# Antibody mutations against a DUF4262 protein

Target, a DUF4262 domain-containing protein from Micrococcaceae: MCTICAPDSPQAQLNRDISQDIKNDGCSVMLYQNPDETTRFGHTIGLSAKGHPELMIWEEDTTFVVKMLRNLAHGIVHHGQRFERDDITYWFGFALTFEEIVNVEEIAPIAMCRYGEGTRVLMVVPAEEQDGGYLELEDEDEPYDRRGR

Starting antibody Fv, with heavy (HC) and light (LC) chains each numbered sequentially: VH: DVQLQESGPSLVKPSQTLSLTCSVTGDSSSLPSWSWIRKFPGNRLEYMGYVIYDDLTLYNPSLKSRISITRDTSKNQYYLDLNSVTTEDTATYYCANGGFDYWGQGTLVTVSA VL: DIVLTQSPATLSVTPGNSVSLSCRASQSVSRFLHWYQQKSHESPRLLIKAASERMSGIPSRFSGSGSGTDFTLSINSVETEDFGMYFCQQAARRNGTFGGGTKLEIK

Modelled complex:
Amino acid sequence: MCTICAPDSPQAQLNRDISQDIKNDGCSVMLYQNPDETTRFGHTIGLSAKGHPELMIWEEDTTFVVKMLRNLAHGIVHHGQRFERDDITYWFGFALTFEEIVNVEEIAPIAMCRYGEGTRVLMVVPAEEQDGGYLELEDEDEPYDRRGR
Amino acid sequence: DVQLQESGPSLVKPSQTLSLTCSVTGDSSSLPSWSWIRKFPGNRLEYMGYVIYDDLTLYNPSLKSRISITRDTSKNQYYLDLNSVTTEDTATYYCANGGFDYWGQGTLVTVSA
Amino acid sequence: DIVLTQSPATLSVTPGNSVSLSCRASQSVSRFLHWYQQKSHESPRLLIKAASERMSGIPSRFSGSGSGTDFTLSINSVETEDFGMYFCQQAARRNGTFGGGTKLEIK
């Protein structure tokens, strides 16, 4: 049972904003930030409806996270691009790969609420840092949630 | 089946801005990123930066304060502006896609008083 | 910054013989090293991607090997069209550094 997406949930405005982004752009970007507004990580919401895992970036630079996720999502939504775990891409001129997040419920609960228990998330990482294709991430603090725009 | 062509001046004076255009023809709609590279006298190659889809840019830090790369998707063109040039900026300038499978023919730009 | 050192700077060879060109990185770049050929008055041409992946249309006499910091481009039975400059480039980091090049010339 997922109450996060209900019309009367404490996150109702966030859910409406996410739905509007998906309608307008084909996906939304969700940021999890520290109290000082530095970024901890961001992920997409909406790619699941296109049969593609959501994408995630673990980086401090908010602008980089938002723009990189939006550009990758644009290729998926508008150009038929597909990425899978352990693929290598040079979209940005250097080698990136995709590692699958094991603990999706802890890391991307809103995406899982929207798309169900089968929701997949791929973290985009420099390919030289790949560690076997699967990641379990620590969710040490409650990040400050907001829509990446 | 993608073709790239650089255009712009062949001579620029010191302290001016070097401005180049890369024109892209052929089926490039699925190629997400575009770059500028230069080759100095003595055969040293240097990447300069990338522009991705709309306007995400990633620049070589050595050029960060002087470089701007922009794109006009309606014209299928992207542009290089390099400010405050010196004779050390004399080079052959190439445009290429981000995967470097497609390169322009290159254009020699000489910076001289 | 990652420095790529190519050796030798110039390599003279008689057509038909085989050669190896070296690229050494100052830090590990994993397998993410590319090789380019540039003939006189031409643009660079990507030969080998990610250390060993030969691009479509590149003759089988070209091969690449290595990982980490030490990489080799091998050309078996050099042909006259192979003479020119060869560059390596790391694609592991955003600052895609090129090596200084090796000139392959006729002996």
């Amino acid at each position: 049972m997922c109450t996060i997406c209900a019309p009367d949930s404490p996150q109702a405005q966030l859910n409406r904003d996410i739905s509007q982004d998906i309608k307008n752009d084909g996906c939304s970007v969700m940021l999890y930030q520290n109290p000082d507004e530095t970024t901890r990580f961001g992920h997409t919401i909406g790619l699941s409806a296109k049969g593609h895992p959501e994408l995630m970036i673990w980086e401090e630079d908010t602008t980089f996270v938002v723009k990189m996720l939006r550009n990758l999502a644009h290729g998926i939504v508008h150009h038929g691009q597909r990425f899978e775990r352990d693929d290598i891409t040079y979209w940005f001129g250097f080698a990136l790969t995709f590692e699958e997040i094991v603990n999706v419920e802890e890391i991307a609960p809103i995406a899982m609420c929207r798309y169900g228990e089968g929701t997949r998330v791929l973290m985009v990482v420099p390919a030289e840092e790949q560690d076997g294709g699967y990641l379990e991430l620590e969710d040490e603090d409650e990040p400050y949630d907001r829509r990446g725009r | 089946d993608v073709q790239l062509q650089e255009s712009g001046p062949s001579l620029v004076k010191p302290s001016q801005t070097l401005s180049l255009t890369c024109s892209v023809t052929g089926d490039s709609s699925s190629l997400p990123s575009w770059s500028w590279i230069r080759k100095f006298p003595g055969n040293r190659l240097e990447y300069m930066g990338y522009v991705i889809y709309d306007d995400l840019t990633l620049y070589n830090p050595s050029l960060k304060s002087r470089i701007s790369i922009t794109r006009d998707t309606s014209k299928n063109q992207y542009y290089l502006d390099l400010n405050s040039v010196t004779t050390e900026d004399t080079a052959t300038y190439y445009c290429a896609n981000g995967g470097f499978d497609y390169w322009g023919q290159g254009t020699l730009v000489t910076v001289s008083a | 910054d990652i420095v790529l050192t190519q050796s030798p700077a110039t390599l003279s060879v008689t057509p038909g013989n085989s050669v190896s060109l070296s690229c050494r990185a100052s830090q590990s770049v994993s397998r993410f090293l590319h090789w380019y050929q540039q003939k006189s008055h031409e643009s660079p041409r990507l030969l080998i991607k990610a250390a060993s992946e030969r691009m479509s249309g590149i003759p089988s006499r070209f091969s690449g090997s290595g990982s980490g910091t030490d990489f080799t481009l091998s050309i078996n039975s050099v042909e006259t069209e192979d003479f020119g400059m060869y560059f390596c480039q790391q694609a592991a980091r955003r600052n895609g550094t090129f090596g200084g090049g090796t000139k392959l010339e006729i002996k």

All structures and binding outcomes here are computed, not measured.

## HC loops and their LC neighbors

Q: HC S33 hydrogen-bonds to the backbone of target W91. What does HC S33A do to predicted binding?

A: It impairs it. Alanine makes no steady contact, and HC Y53 leaves target H79. The missing hydroxyl probably explains the drop.

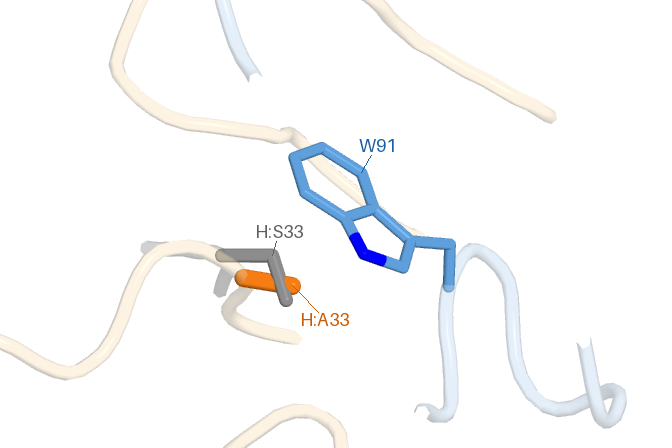
HC S33A beside target W91, with the old side chain gray, the new one orange and the target blue. In every panel, a dashed line is a polar contact in that particular model; the text goes by what most predictions agree on, which may be fewer bonds.

Q: HC P32 rests against target W91, while LC N95 has no steady contact. How should HC P32G + LC N95L rank against the starting design?

A: Far below it in predicted binding, with no reliable pose. Glycine may loosen a loop that proline stiffens, but this variant cannot separate the mutations.

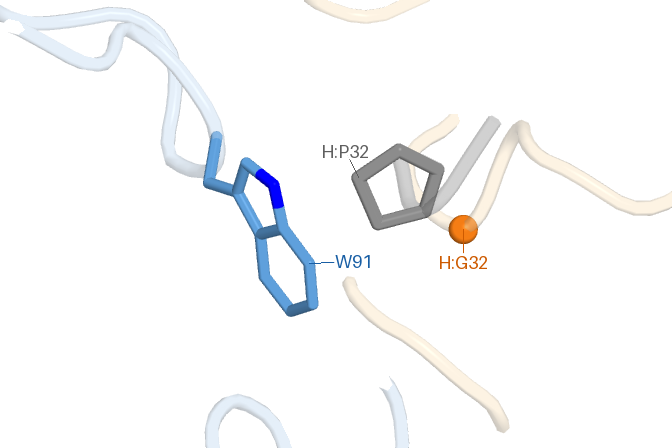
HC P32G near target W91, laid onto the earlier pose.

Q: HC S29 makes a backbone hydrogen bond to target H79, and HC Y50 lies against target F92 and G93. Is HC S29N + HC Y50S predicted to outperform the starting design?

A: No, it does far worse and cannot be placed confidently. Losing the aromatic ring is a plausible cause, though neither mutation is tested alone.

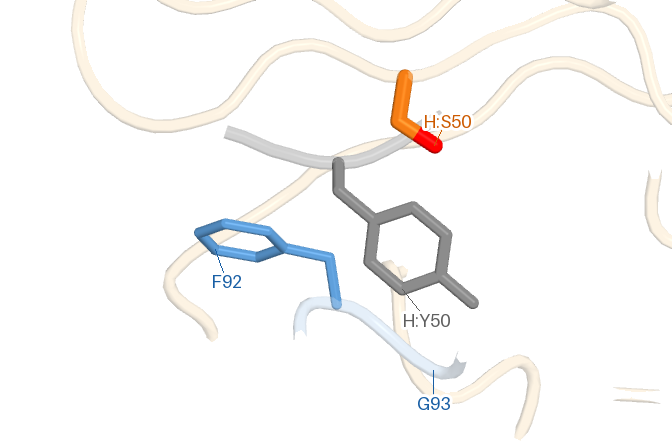
HC Y50S with target F92 and G93.

Q: HC L31 has no steady contact. How does HC L31Y affect predicted binding?

A: It has little effect. Tyrosine also stays off the target, which probably explains the tolerance.

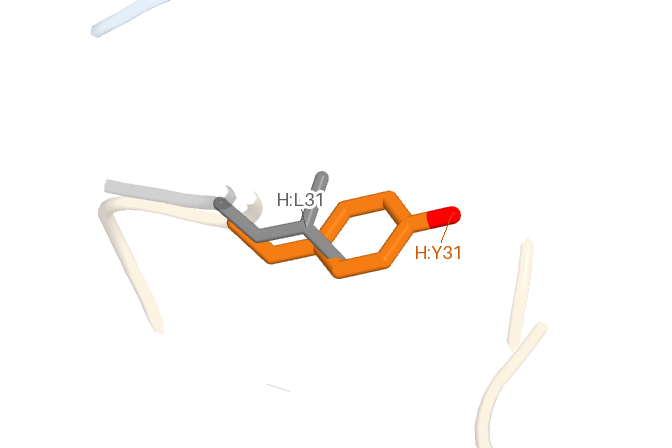
HC L31Y, with no target residue close enough to draw.

Q: LC N95, in CDR-L3, also lacks a steady contact. Where does LC N95L alone rank?

A: About level with the starting design in predicted binding. Leucine finds no partner either, which points toward HC P32G in the earlier pairing.

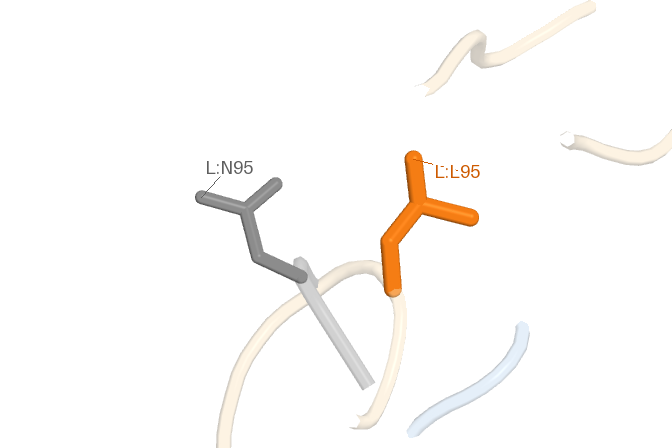
LC N95L, with no target residue within drawing range.

## CDR-H2 and the target helix

Q: HC Y53 touches target N71, H74, H79 and W91, and HC L56 touches target K67 and F92. Does HC Y53F + HC L56M beat the starting design?

A: No, predicted binding is on par. Phenylalanine keeps all but target H79, while methionine trades target F92 for F64. Similar bulk and hydrophobicity seem sufficient here.

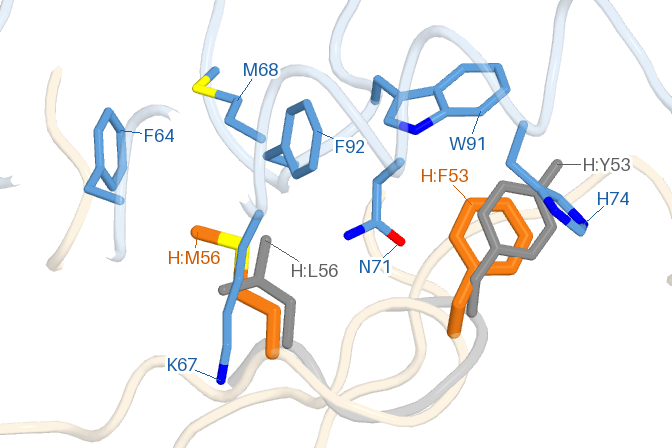
HC Y53F + HC L56M among target F64, K67, N71, H74, W91 and F92.

Q: HC I52 sits against target N71 and F92. What is the predicted effect of HC I52A?

A: It improves binding, and this variant becomes the best design so far. Alanine only grazes target N71 and W91, but the backbones of HC Y53 and HC D54 gain hydrogen bonds to target N71 and K67. Some contacts are lost, yet the smaller side chain may let CDR-H2 settle against the helix.

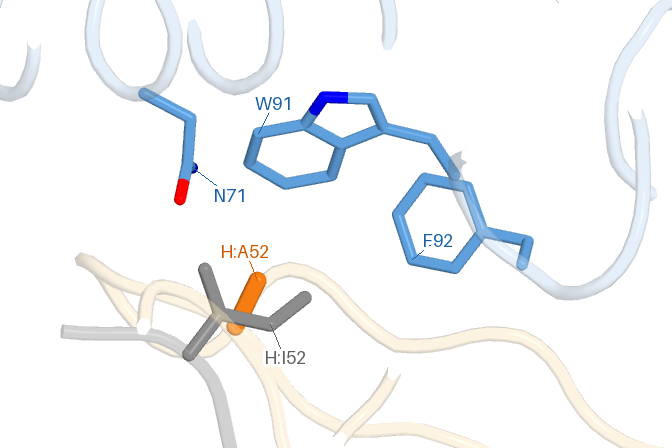
HC I52A with target N71, W91 and F92.

## CDR-L3 and the aromatic patch

Q: LC R93 hydrogen-bonds to the backbone of target E129 and touches Q130. LC N95 has no steady contact, and LC G96 brushes target G93. How does LC R93S + LC N95L + LC G96P rank against the best design so far?

A: Above it in predicted binding, so all three mutations are kept. The new residues contact little, but LC R94 gains a salt bridge to target E59 and contact with F64, and HC F100 meets target G93. Proline may stiffen CDR-L3 favorably, though no single mutation can be credited.

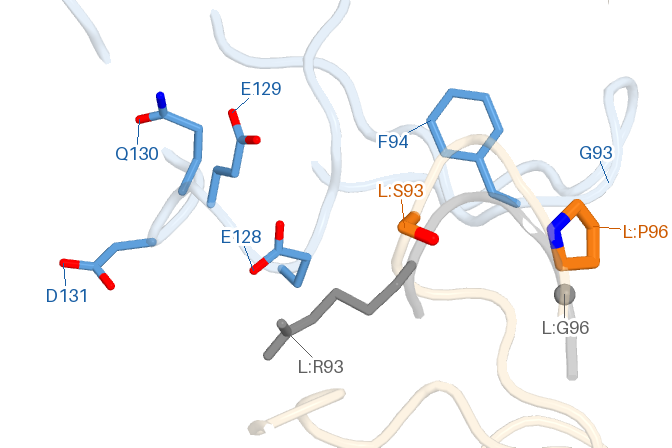
LC R93S + LC G96P near target G93, F94 and E128 through D131.

Q: LC R94 now pairs with target E59 and lies against F64 and F94. Does LC R94Y outperform the best design so far?

A: No, it is predicted to underperform. Tyrosine retains only target F94. Arginine probably suits this spot because it combines a long nonpolar stem with a positive tip.

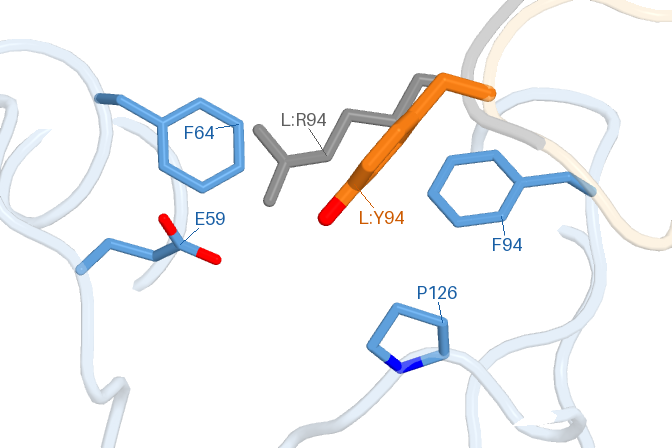
LC R94Y with target E59, F64, F94 and P126.

Q: HC Y53 touches target R70, N71 and H74, with a backbone hydrogen bond to N71, while LC R94 holds target E59, F64 and F94. What does HC Y53W + LC R94S do?

A: It greatly impairs predicted binding, and the pose shifts. Tryptophan spreads across target H74, G75, H79, Q81 and W91, and serine bonds to the backbone of target G133 and L135. These contacts apparently cannot replace the lost ones, which again include the salt bridge to target E59.

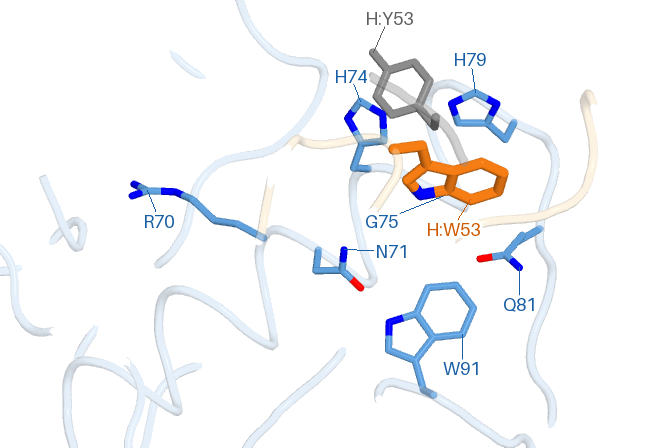
HC Y53W among target R70, N71, H74, H79, Q81 and W91.

Q: HC P32 touches target W91, HC Y53 target R70, N71 and H74, and LC F32 target Y90, A95, A127 and E128. Where does HC P32L + HC Y53M + LC F32V rank?

A: Below the best design so far in predicted binding. Leucine adds target H74 and H79, methionine preserves tyrosine's contacts, and valine keeps only target Y90 and A95. Reduced aromatic coverage or the loss of proline's rigidity could be responsible.

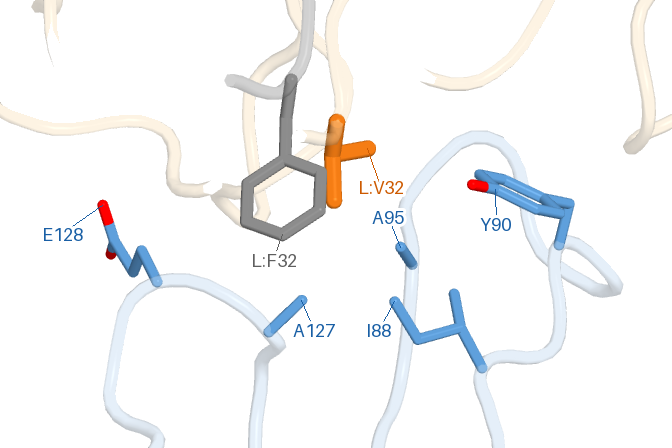
LC F32V with target I88, Y90, A95, A127 and E128.

Q: HC G98, in CDR-H3, makes a backbone-to-backbone hydrogen bond with target G93, and LC S93 grazes target F94. Is HC G98R + LC S93V predicted to beat the best design so far?

A: No, it falls far short, and no dependable pose emerges. Such a close backbone approach probably leaves no room for arginine, although valine may contribute.

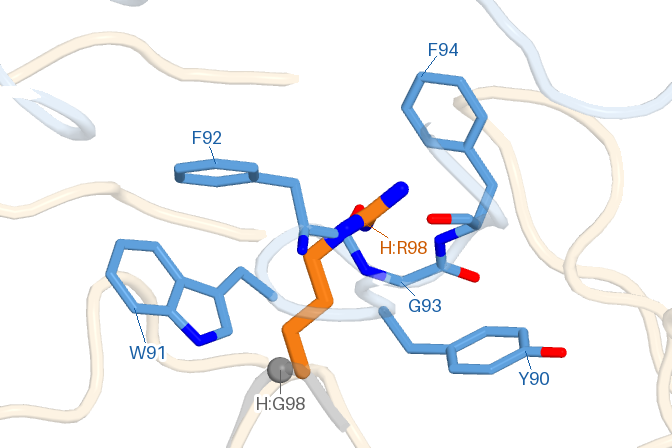
HC G98R against target Y90 through F94, laid onto the earlier pose.

## The HC loops and the interface rim

Q: Neither HC L31 nor HC L58 has a steady contact at this stage. How does HC L31Y + HC L58G affect predicted binding?

A: It improves it, and both mutations are carried forward. The pose shifts: glycine skims target L135 and E136, HC Y47 and HC Y50 reach target L135, and the HC S30 backbone bonds to target Q81. Tyrosine still has no partner and was neutral earlier, so the room opened by glycine is the likelier cause.

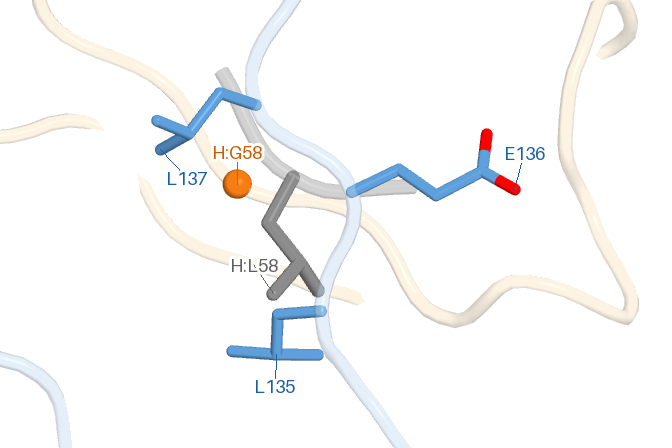
HC L58G beside target L135, E136 and L137.

Q: HC P32 touches target W91, HC L56 target K67, N71 and F92, and HC G99 just reaches target Y90. How does HC P32G + HC L56M + HC G99N rank?

A: Far below the best design so far in predicted binding. Glycine loses contact, methionine touches target K67 and W91, and asparagine still only grazes target Y90. HC S30 and HC S33 lose their hydrogen bonds, which suggests a disturbed CDR-H1.

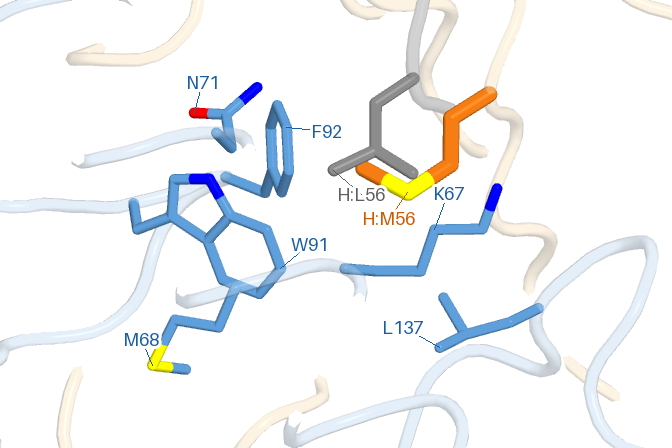
HC L56M among target K67, M68, N71, W91, F92 and L137.

Q: With HC P32 resting on target W91, does HC P32G alone outperform the best design so far?

A: No, predicted binding is weaker. Glycine makes only glancing contact with target N71 and W91, and hydrogen bonds to target Q81 and E138 disappear. Proline likely supplies both packing and loop shape. The drop is smaller than in the triple variant, so the other mutations probably added harm.

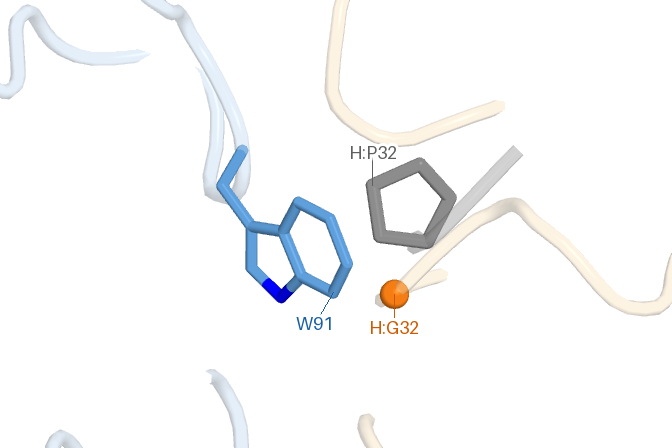
HC P32G beside target W91.

Q: LC A92 lightly touches target A127. What is the predicted effect of LC A92K?

A: It sharply impairs binding. Lysine contacts target A127 and E128 and forms a salt bridge with D131, but the pose shifts and HC Y47 and HC Y50 leave target L135. The new charge pair seems to cost better packing elsewhere.

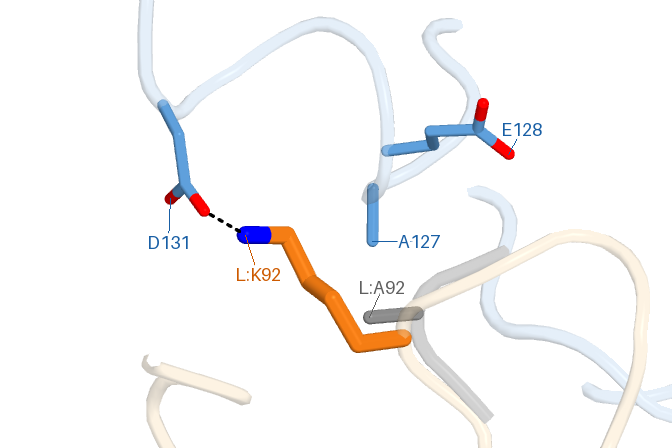
LC A92K with target A127, E128 and D131.

Q: HC S30 makes a backbone hydrogen bond to target Q81, HC S33 bonds to the backbone of target W91, and HC G99 brushes target Y90. Where does HC S30D + HC S33A + HC G99N rank?

A: Below the best design so far in predicted binding. Both bonds vanish. Aspartate and asparagine merely graze their old partners, while alanine touches target F92. The result fits the earlier cost of HC S33A, though all three mutations may contribute.

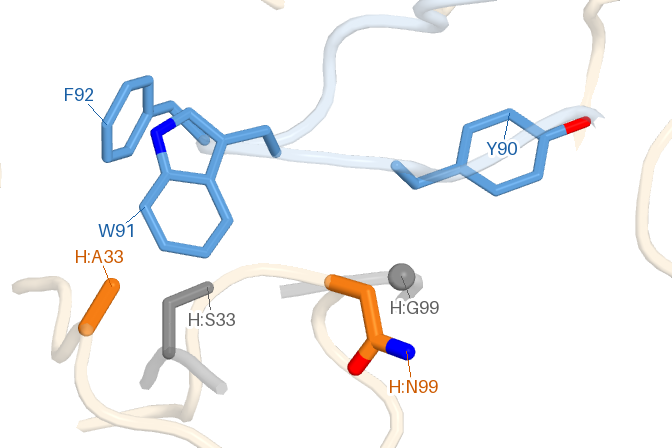
HC S33A + HC G99N with target Y90, W91 and F92.

## The whole interface

The best design overall carries HC L31Y + HC I52A + HC L58G and LC R93S + LC N95L + LC G96P. It is predicted to bind far better than the start, with a confidently modelled interface.

Final sequence: VH: DVQLQESGPSLVKPSQTLSLTCSVTGDSSSYPSWSWIRKFPGNRLEYMGYVAYDDLTGYNPSLKSRISITRDTSKNQYYLDLNSVTTEDTATYYCANGGFDYWGQGTLVTVSA VL: DIVLTQSPATLSVTPGNSVSLSCRASQSVSRFLHWYQQKSHESPRLLIKAASERMSGIPSRFSGSGSGTDFTLSINSVETEDFGMYFCQQAASRLPTFGGGTKLEIK

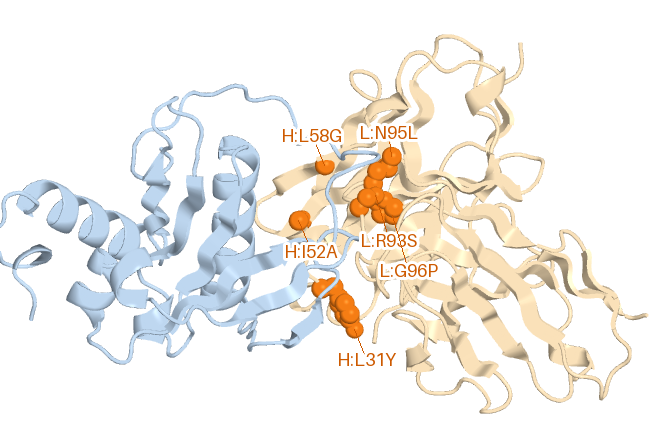
The final complex, with the target pale blue, the binder pale orange and the mutated side chains as orange spheres.

The predictions favor a close fit around the target's Y90–A95 loop, with proline at HC 32 against W91 and serine at HC 33 bonding to its backbone. Aromatic HC Y50 and LC F32 flank that loop, although their mutations were only tested in combination. LC 94 favors arginine, which reaches target E59 while lying against F64 and F94.

Along the target helix, the models favor a small residue at HC 52 beside an aromatic HC 53 and a hydrophobic HC 56. Glycine at HC 58 appears to make room for target L135, and CDR-L3 does well with serine, leucine and proline together at LC 93, 95 and 96.

The predictions argue against glycine at HC 32, losing the HC S33 hydroxyl or the LC R94 charge, lysine at LC 92 and, less certainly, bulk at HC 98. Added contacts are no gain if they pull the rest of the interface out of place.